Designing a helical minibinder against RecX

The starting design is a 94-residue helical minibinder that lays its third helix across a largely helical surface of the bacterial regulatory protein RecX.

Target sequence: MNLGPDEAYHKAQDLLARRNHFSTELRQKLKVRGFAATDIDSAIDRLTEYGYLDDLNNGRQLAANYLWQKGYGRLMIAQRLRKKGLSAALVQQITAELFAGVSATELEKLFSRLSRKARGDIYTYLYRRGFLPEEIESFVTRYREGYFEG

Starting design: MRRLRRLRRRFARRMERLFDRLQRLDDLTTLEEIEALYREYQAILAEMQRAAARSGGSAELIDLTEFFRFFGDLRFRFQLWRYRRRQRRRRRAA

Modelled complex:
């Protein structure tokens, strides 16, 4: 067989040259190609050591995009990061960091933008996007009073 | 290691399917339905806690259990808040 740890590493490098991957994605692609688990582990460890794989940093960027570009709340972001294969610990760290850095003003601007796209009850719309009740209630109360009609 | 990984995967799928059901609840959802889902949720958490104990305290299984407890508790808090909001609106309309 021509499959070994160096071949797994080189294939992983080829895949990363095309785009970033989470470690779990890369493991699955290598597994499908027939590499042994120990060879995959070795390749992942080398790429992580050299900084070519960084699940934490890649997850941070994806989570920020989910919030600011897609308009997803913390419940939905956590679910989507888990589906990408990030560990529970990393997902909790990433979502906690992200939302600790969000000001009330930033959140209000986001909700104002989302409200223009909402069909039906804005409460239900924001709930389905994964925002927390205290986030939604503050905005909806001010929206109902006409504060954000501008 | 493989057995523990498969076990974690099975628990994650069960809990994620439950979270999907919670996400799809609507304005006709009764308190009894929310409570039934909560009992299901607690049963899965209890199974995970027992599995962690039997595995000698696997860090990955403990982390997964804490993750689902944290985000699950938030999701159920939201369902109860949403239910109470519906009840307040119905009382004002009457």

Binder F67, F71 and L74 cover a nonpolar patch around target L75, A78 and V91. Further along, binder F78 and W81 rest against target P133 and the nearby tyrosines, while binder R85 pairs with target D121. The first helix adds hydrogen bonds from D20, L22 and Q23.

All complexes here are computer models, and every binding outcome is a prediction drawn from them, not a measurement. Each trial makes swaps in the parent, the best design so far.

Trial 1. R24Y+L74F+R82S+R85Q scores below the parent and is dropped. The variant has no reliable placement, so only the old contacts offer clues. Glutamine cannot reproduce binder R85's salt bridge to target D121, and phenylalanine may crowd the space binder L74 fills between target L75 and L132.

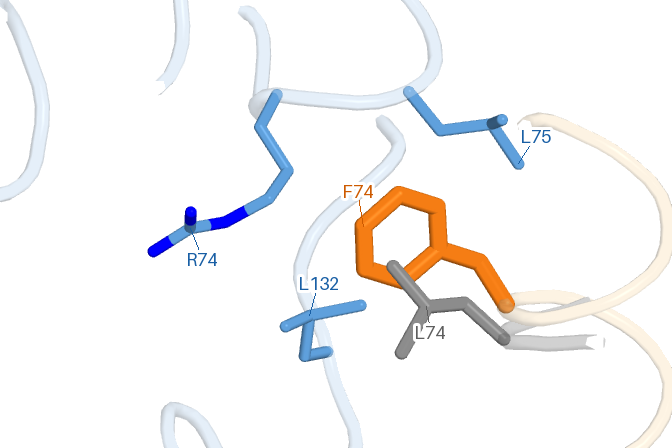
L74F near target L75 and L132, with the old side chain gray, the new one orange and target residues blue, as in all close-ups. Here and below, any dashes link polar atoms that lie close in one sampled model; the description keeps to bonds found in a majority of the models.

Trial 2. E66K+F78L is predicted to impair binding, and the parent stays. Binder F78 lies against target Y127, P133 and I136, a surface that leucine may cover less well than a flat ring. The charge reversal at binder 66, which grazes target Q92, could also contribute; the model is too uncertain to tell.

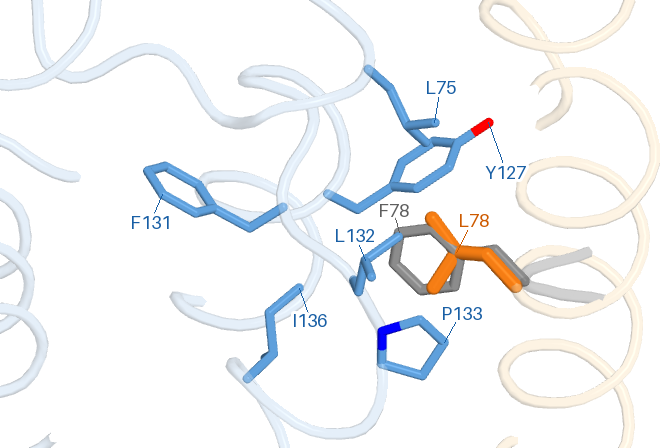
F78L overlaid on the parent's pose, near target Y127, P133 and I136.

Trial 3. E16A+Q23M+L25A+R75Y is set aside, scoring below the parent with no dependable pose. Methionine lacks the amide through which binder Q23 can hydrogen-bond to target R128. Tyrosine is stiffer than binder R75 and may not reach its hydrogen-bond partners, target Q79 and the backbone of target L75.

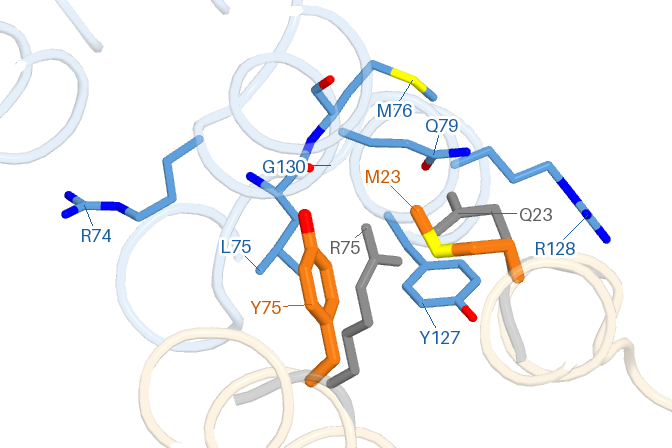
Q23M and R75Y overlaid on the parent's pose, near target L75, Q79 and R128.

Trial 4. A59P+F67W+R77Q+F78Y is predicted to improve binding and becomes the parent. The binder shifts, giving up first-helix hydrogen bonds to target Q79, Y127 and R128. In exchange, binder D63 bonds to the backbone of target A88, and binder F70 settles against target A78 and Q92.

The broader ring of binder W67 keeps target R82, A88 and V91, trading A78 for S87. Binder Y78 retains target Y127 and P133, Q77 brushes the target, and P59 makes no lasting contact. A better seat for the third helix may explain the gain, but no single swap can be credited.

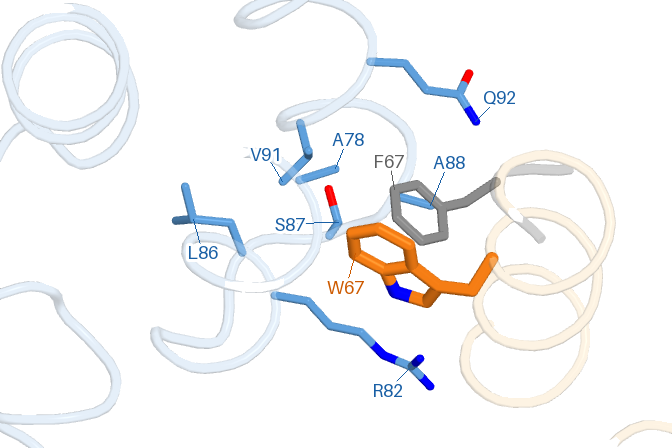
F67W among target A78, R82, S87, A88 and V91.

Trial 5. With F70Y+F71W, the design scores far below the parent and is discarded. Binder F70 sits against target A78 and Q92, and binder F71 against target L75, A78 and Q79. Enlarging both neighbors may overfill this shared surface, although no trustworthy pose confirms it.

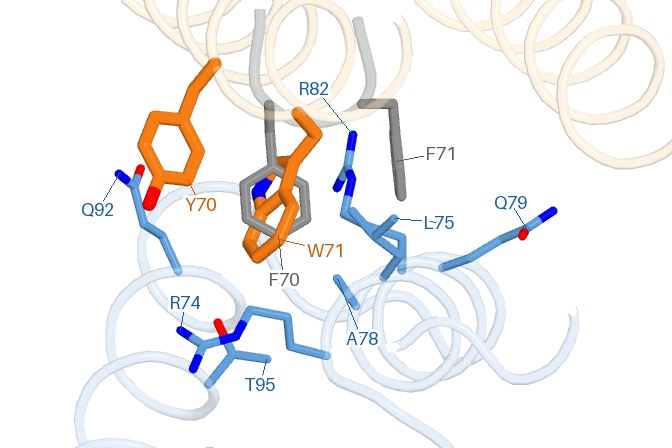
F70Y and F71W near target L75, A78, Q79 and Q92.

Trial 6. F70S+R88N is predicted to weaken binding greatly and is not kept. Serine removes the ring covering target A78, and asparagine removes the charge with which binder R88 pairs with target E137. Either loss could explain why the complex no longer models convincingly.

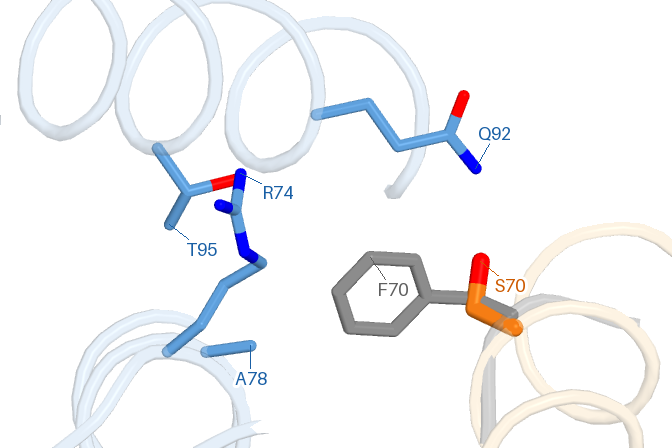
F70S overlaid on the parent's pose, near target A78 and Q92.

Trial 7. F71I+R75K scores far above the parent and replaces it. Binder 71 narrows its contacts from target L75, A78 and Q79 to L75, while binder 75 exchanges a glancing contact with target Y127 for one with Q79.

The gains appear elsewhere. Binder W67 leaves target S87 and A88 for A78 and Q79, and binder D63 forms a salt bridge with target R82. The smaller isoleucine plausibly makes room for the tryptophan one helical turn away, though the lysine's share is not isolated.

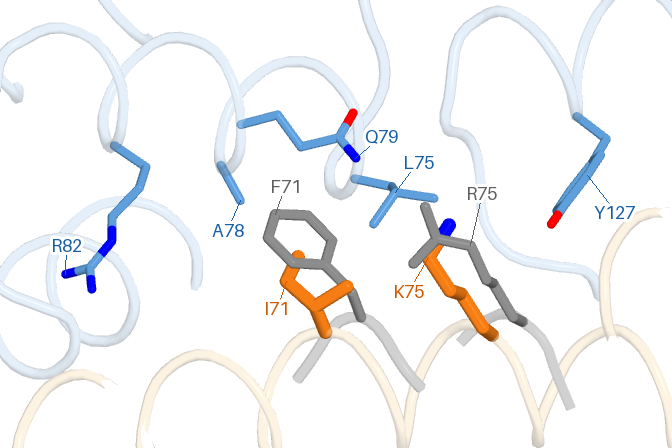
F71I and R75K near target L75, A78, Q79 and Y127.

Trial 8. D63P+L64F+F70M+W81Y is predicted to impair binding severely, leaving the parent in place and giving no credible pose. Proline cannot make binder D63's salt bridge to target R82 or its hydrogen bond to the target A88 backbone. Methionine removes the ring at binder 70, and tyrosine may not match binder W81, which spans target Y123 and P133 and hydrogen-bonds to E137.

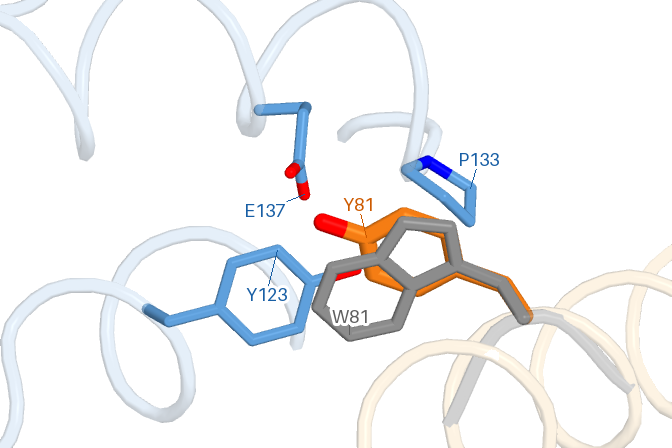
W81Y overlaid on the parent's pose, near target Y123, P133 and E137.

Trial 9. E66D+W67E+L74I+Q77R scores far below the parent and is dropped. With placement uncertain, one suspect is binder E67, which puts a charge where tryptophan covers target A78, Q79, R82 and V91. Pairing with that arginine might not repay the lost nonpolar surface. Isoleucine at binder 74 may also fit target L75 and L132 less well than leucine.

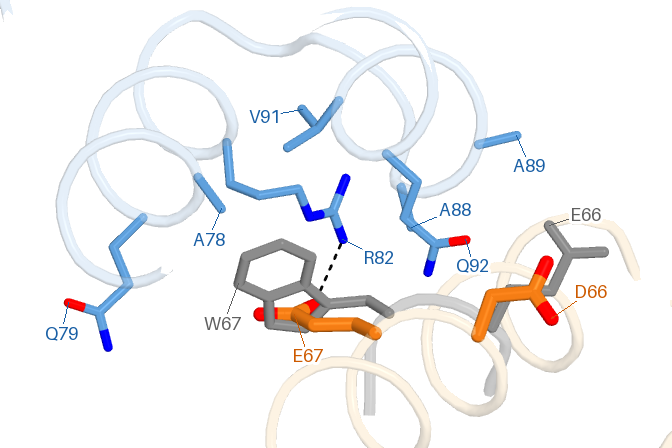
W67E and E66D near target A78, R82, V91 and Q92.

Trial 10. For E66F+I71S, the prediction is much weaker binding, so the parent stands. Serine is small and polar and probably leaves target L75 poorly covered by binder 71. Phenylalanine adds bulk where binder E66 only skims target A88 and Q92. The unresolved pose cannot separate these effects.

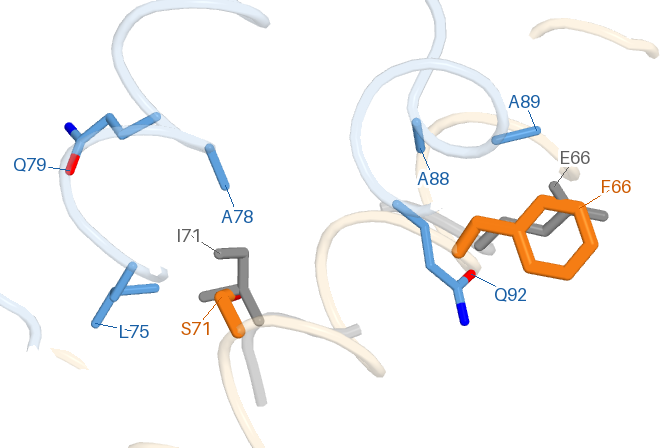
E66F and I71S near target L75, A88 and Q92.

Trial 11. L64Q+E66G scores below the parent and is not retained. Both positions keep their light contacts, binder 64 with target R82 and binder 66 with target A88 and Q92, but binder W67 loses target V91. Glycine tends to loosen helices and may unsettle the adjacent tryptophan.

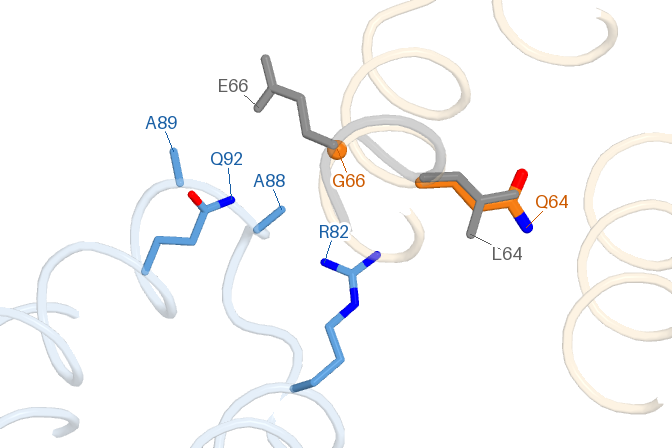
E66G and L64Q near target R82, A88 and Q92.

Trial 12. D73E+Q79P is predicted to strengthen binding and is carried forward. Neither binder position contacts the target consistently, before or after. Nearby, binder K75 now rests on target L75 and binder Q77 on target P133. Proline can bend a helix and might reposition these residues, but the contacts do not establish the cause.

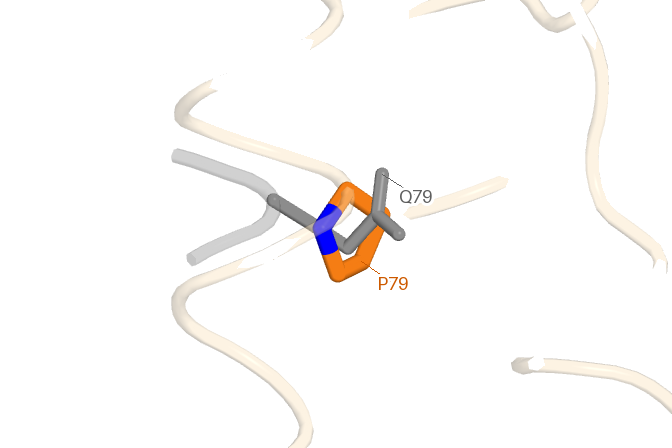
Q79P on the binder, with no target residue close enough to be drawn.

Trial 13. E66D+R82Y scores about level with the parent, which stays. Binder 66 still skims target A88 and Q92, and binder 82 remains off the interface. A new salt bridge between binder R85 and target E137 brings no clear gain. Since E66D is tolerated here, the other swaps probably explain trial 9.

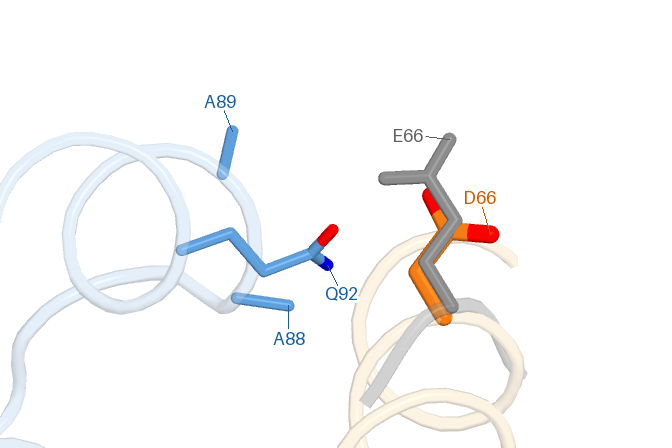
E66D beside target A88, A89 and Q92.

Trial 14. E66A+K75H leaves predicted binding essentially unchanged and is not adopted. Binder H75 keeps the contact with target L75 and adds a hydrogen bond to target Q79. Binder A66 touches the same residues as glutamate, just as lightly. That position therefore seems not to need a charge, consistent with a helix effect for glycine in trial 11.

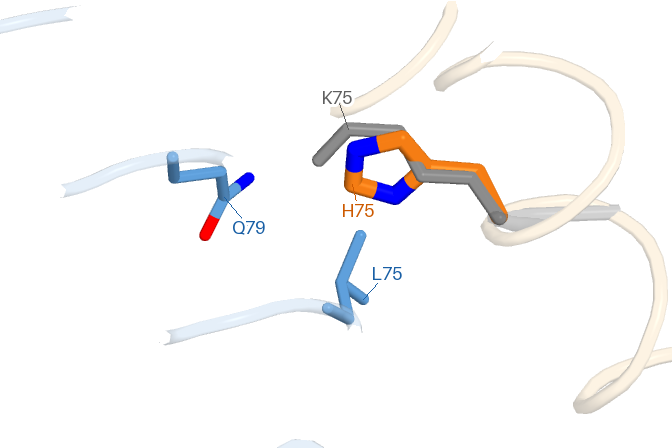
K75H beside target L75 and Q79.

Trial 15. D63Y+F70W+I71N+Q77W scores far below the parent and is discarded, with no reliable pose. Tyrosine forfeits binder D63's salt bridge, and asparagine brings a polar group to target L75. The tryptophans may crowd target A78 and P133, where binder F70 and Q77 already fit.

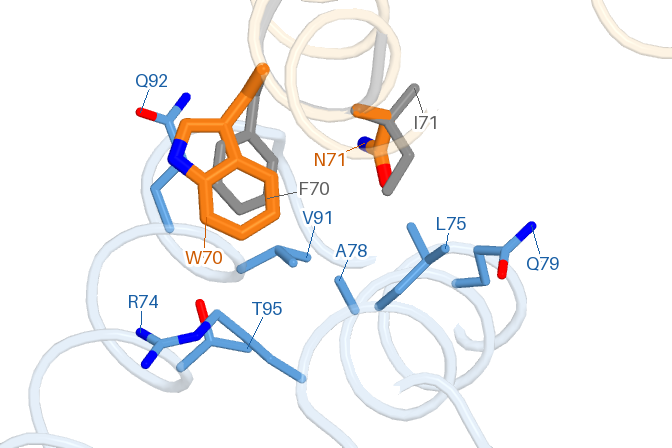
F70W and I71N overlaid on the parent's pose, near target L75, A78, Q79 and Q92.

The best design comes from trial 12 and combines A59P+F67W+F71I+D73E+R75K+R77Q+F78Y+Q79P. It scores far above the start, and its interface is modeled with confidence.

Final design: MRRLRRLRRRFARRMERLFDRLQRLDDLTTLEEIEALYREYQAILAEMQRAAARSGGSPELIDLTEWFRFIGELKFQYPLWRYRRRQRRRRRAA

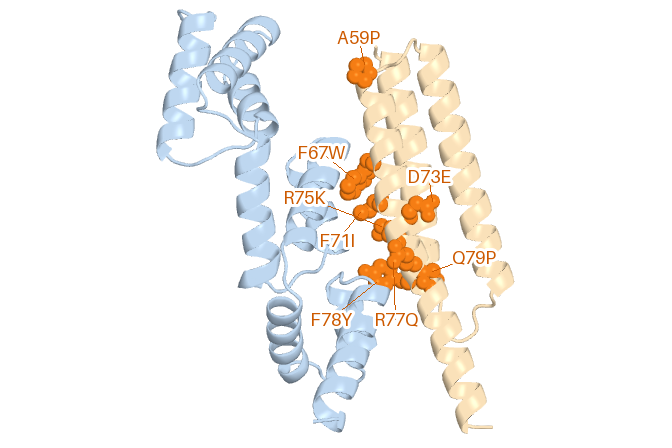
The final complex, with the target pale blue, the binder pale orange and side chains that differ from the start as orange spheres.

The predictions favor one long helix with a nonpolar center and charged ends. At the center, binder W67, F70, I71 and L74 cover target L75, A78, V91 and L132, apparently best with a large ring at 67, phenylalanine at 70 and medium aliphatic side chains at 71 and 74. Aromatics at binder 78 and 81 suit target Y123, Y127 and P133. An acid at binder 63 meets target R82, while arginines at binder 85 and 88 meet target D121 and E137. Binder 66 accepts alanine or either acid, and binder 75 lysine or histidine.

The predictions argue against small polar or charged residues in the nonpolar center, extra bulk at binder 70 and 71, glycine beside W67, and removal of the flanking salt bridges. Because every trial combines swaps, these preferences remain inferences about individual positions.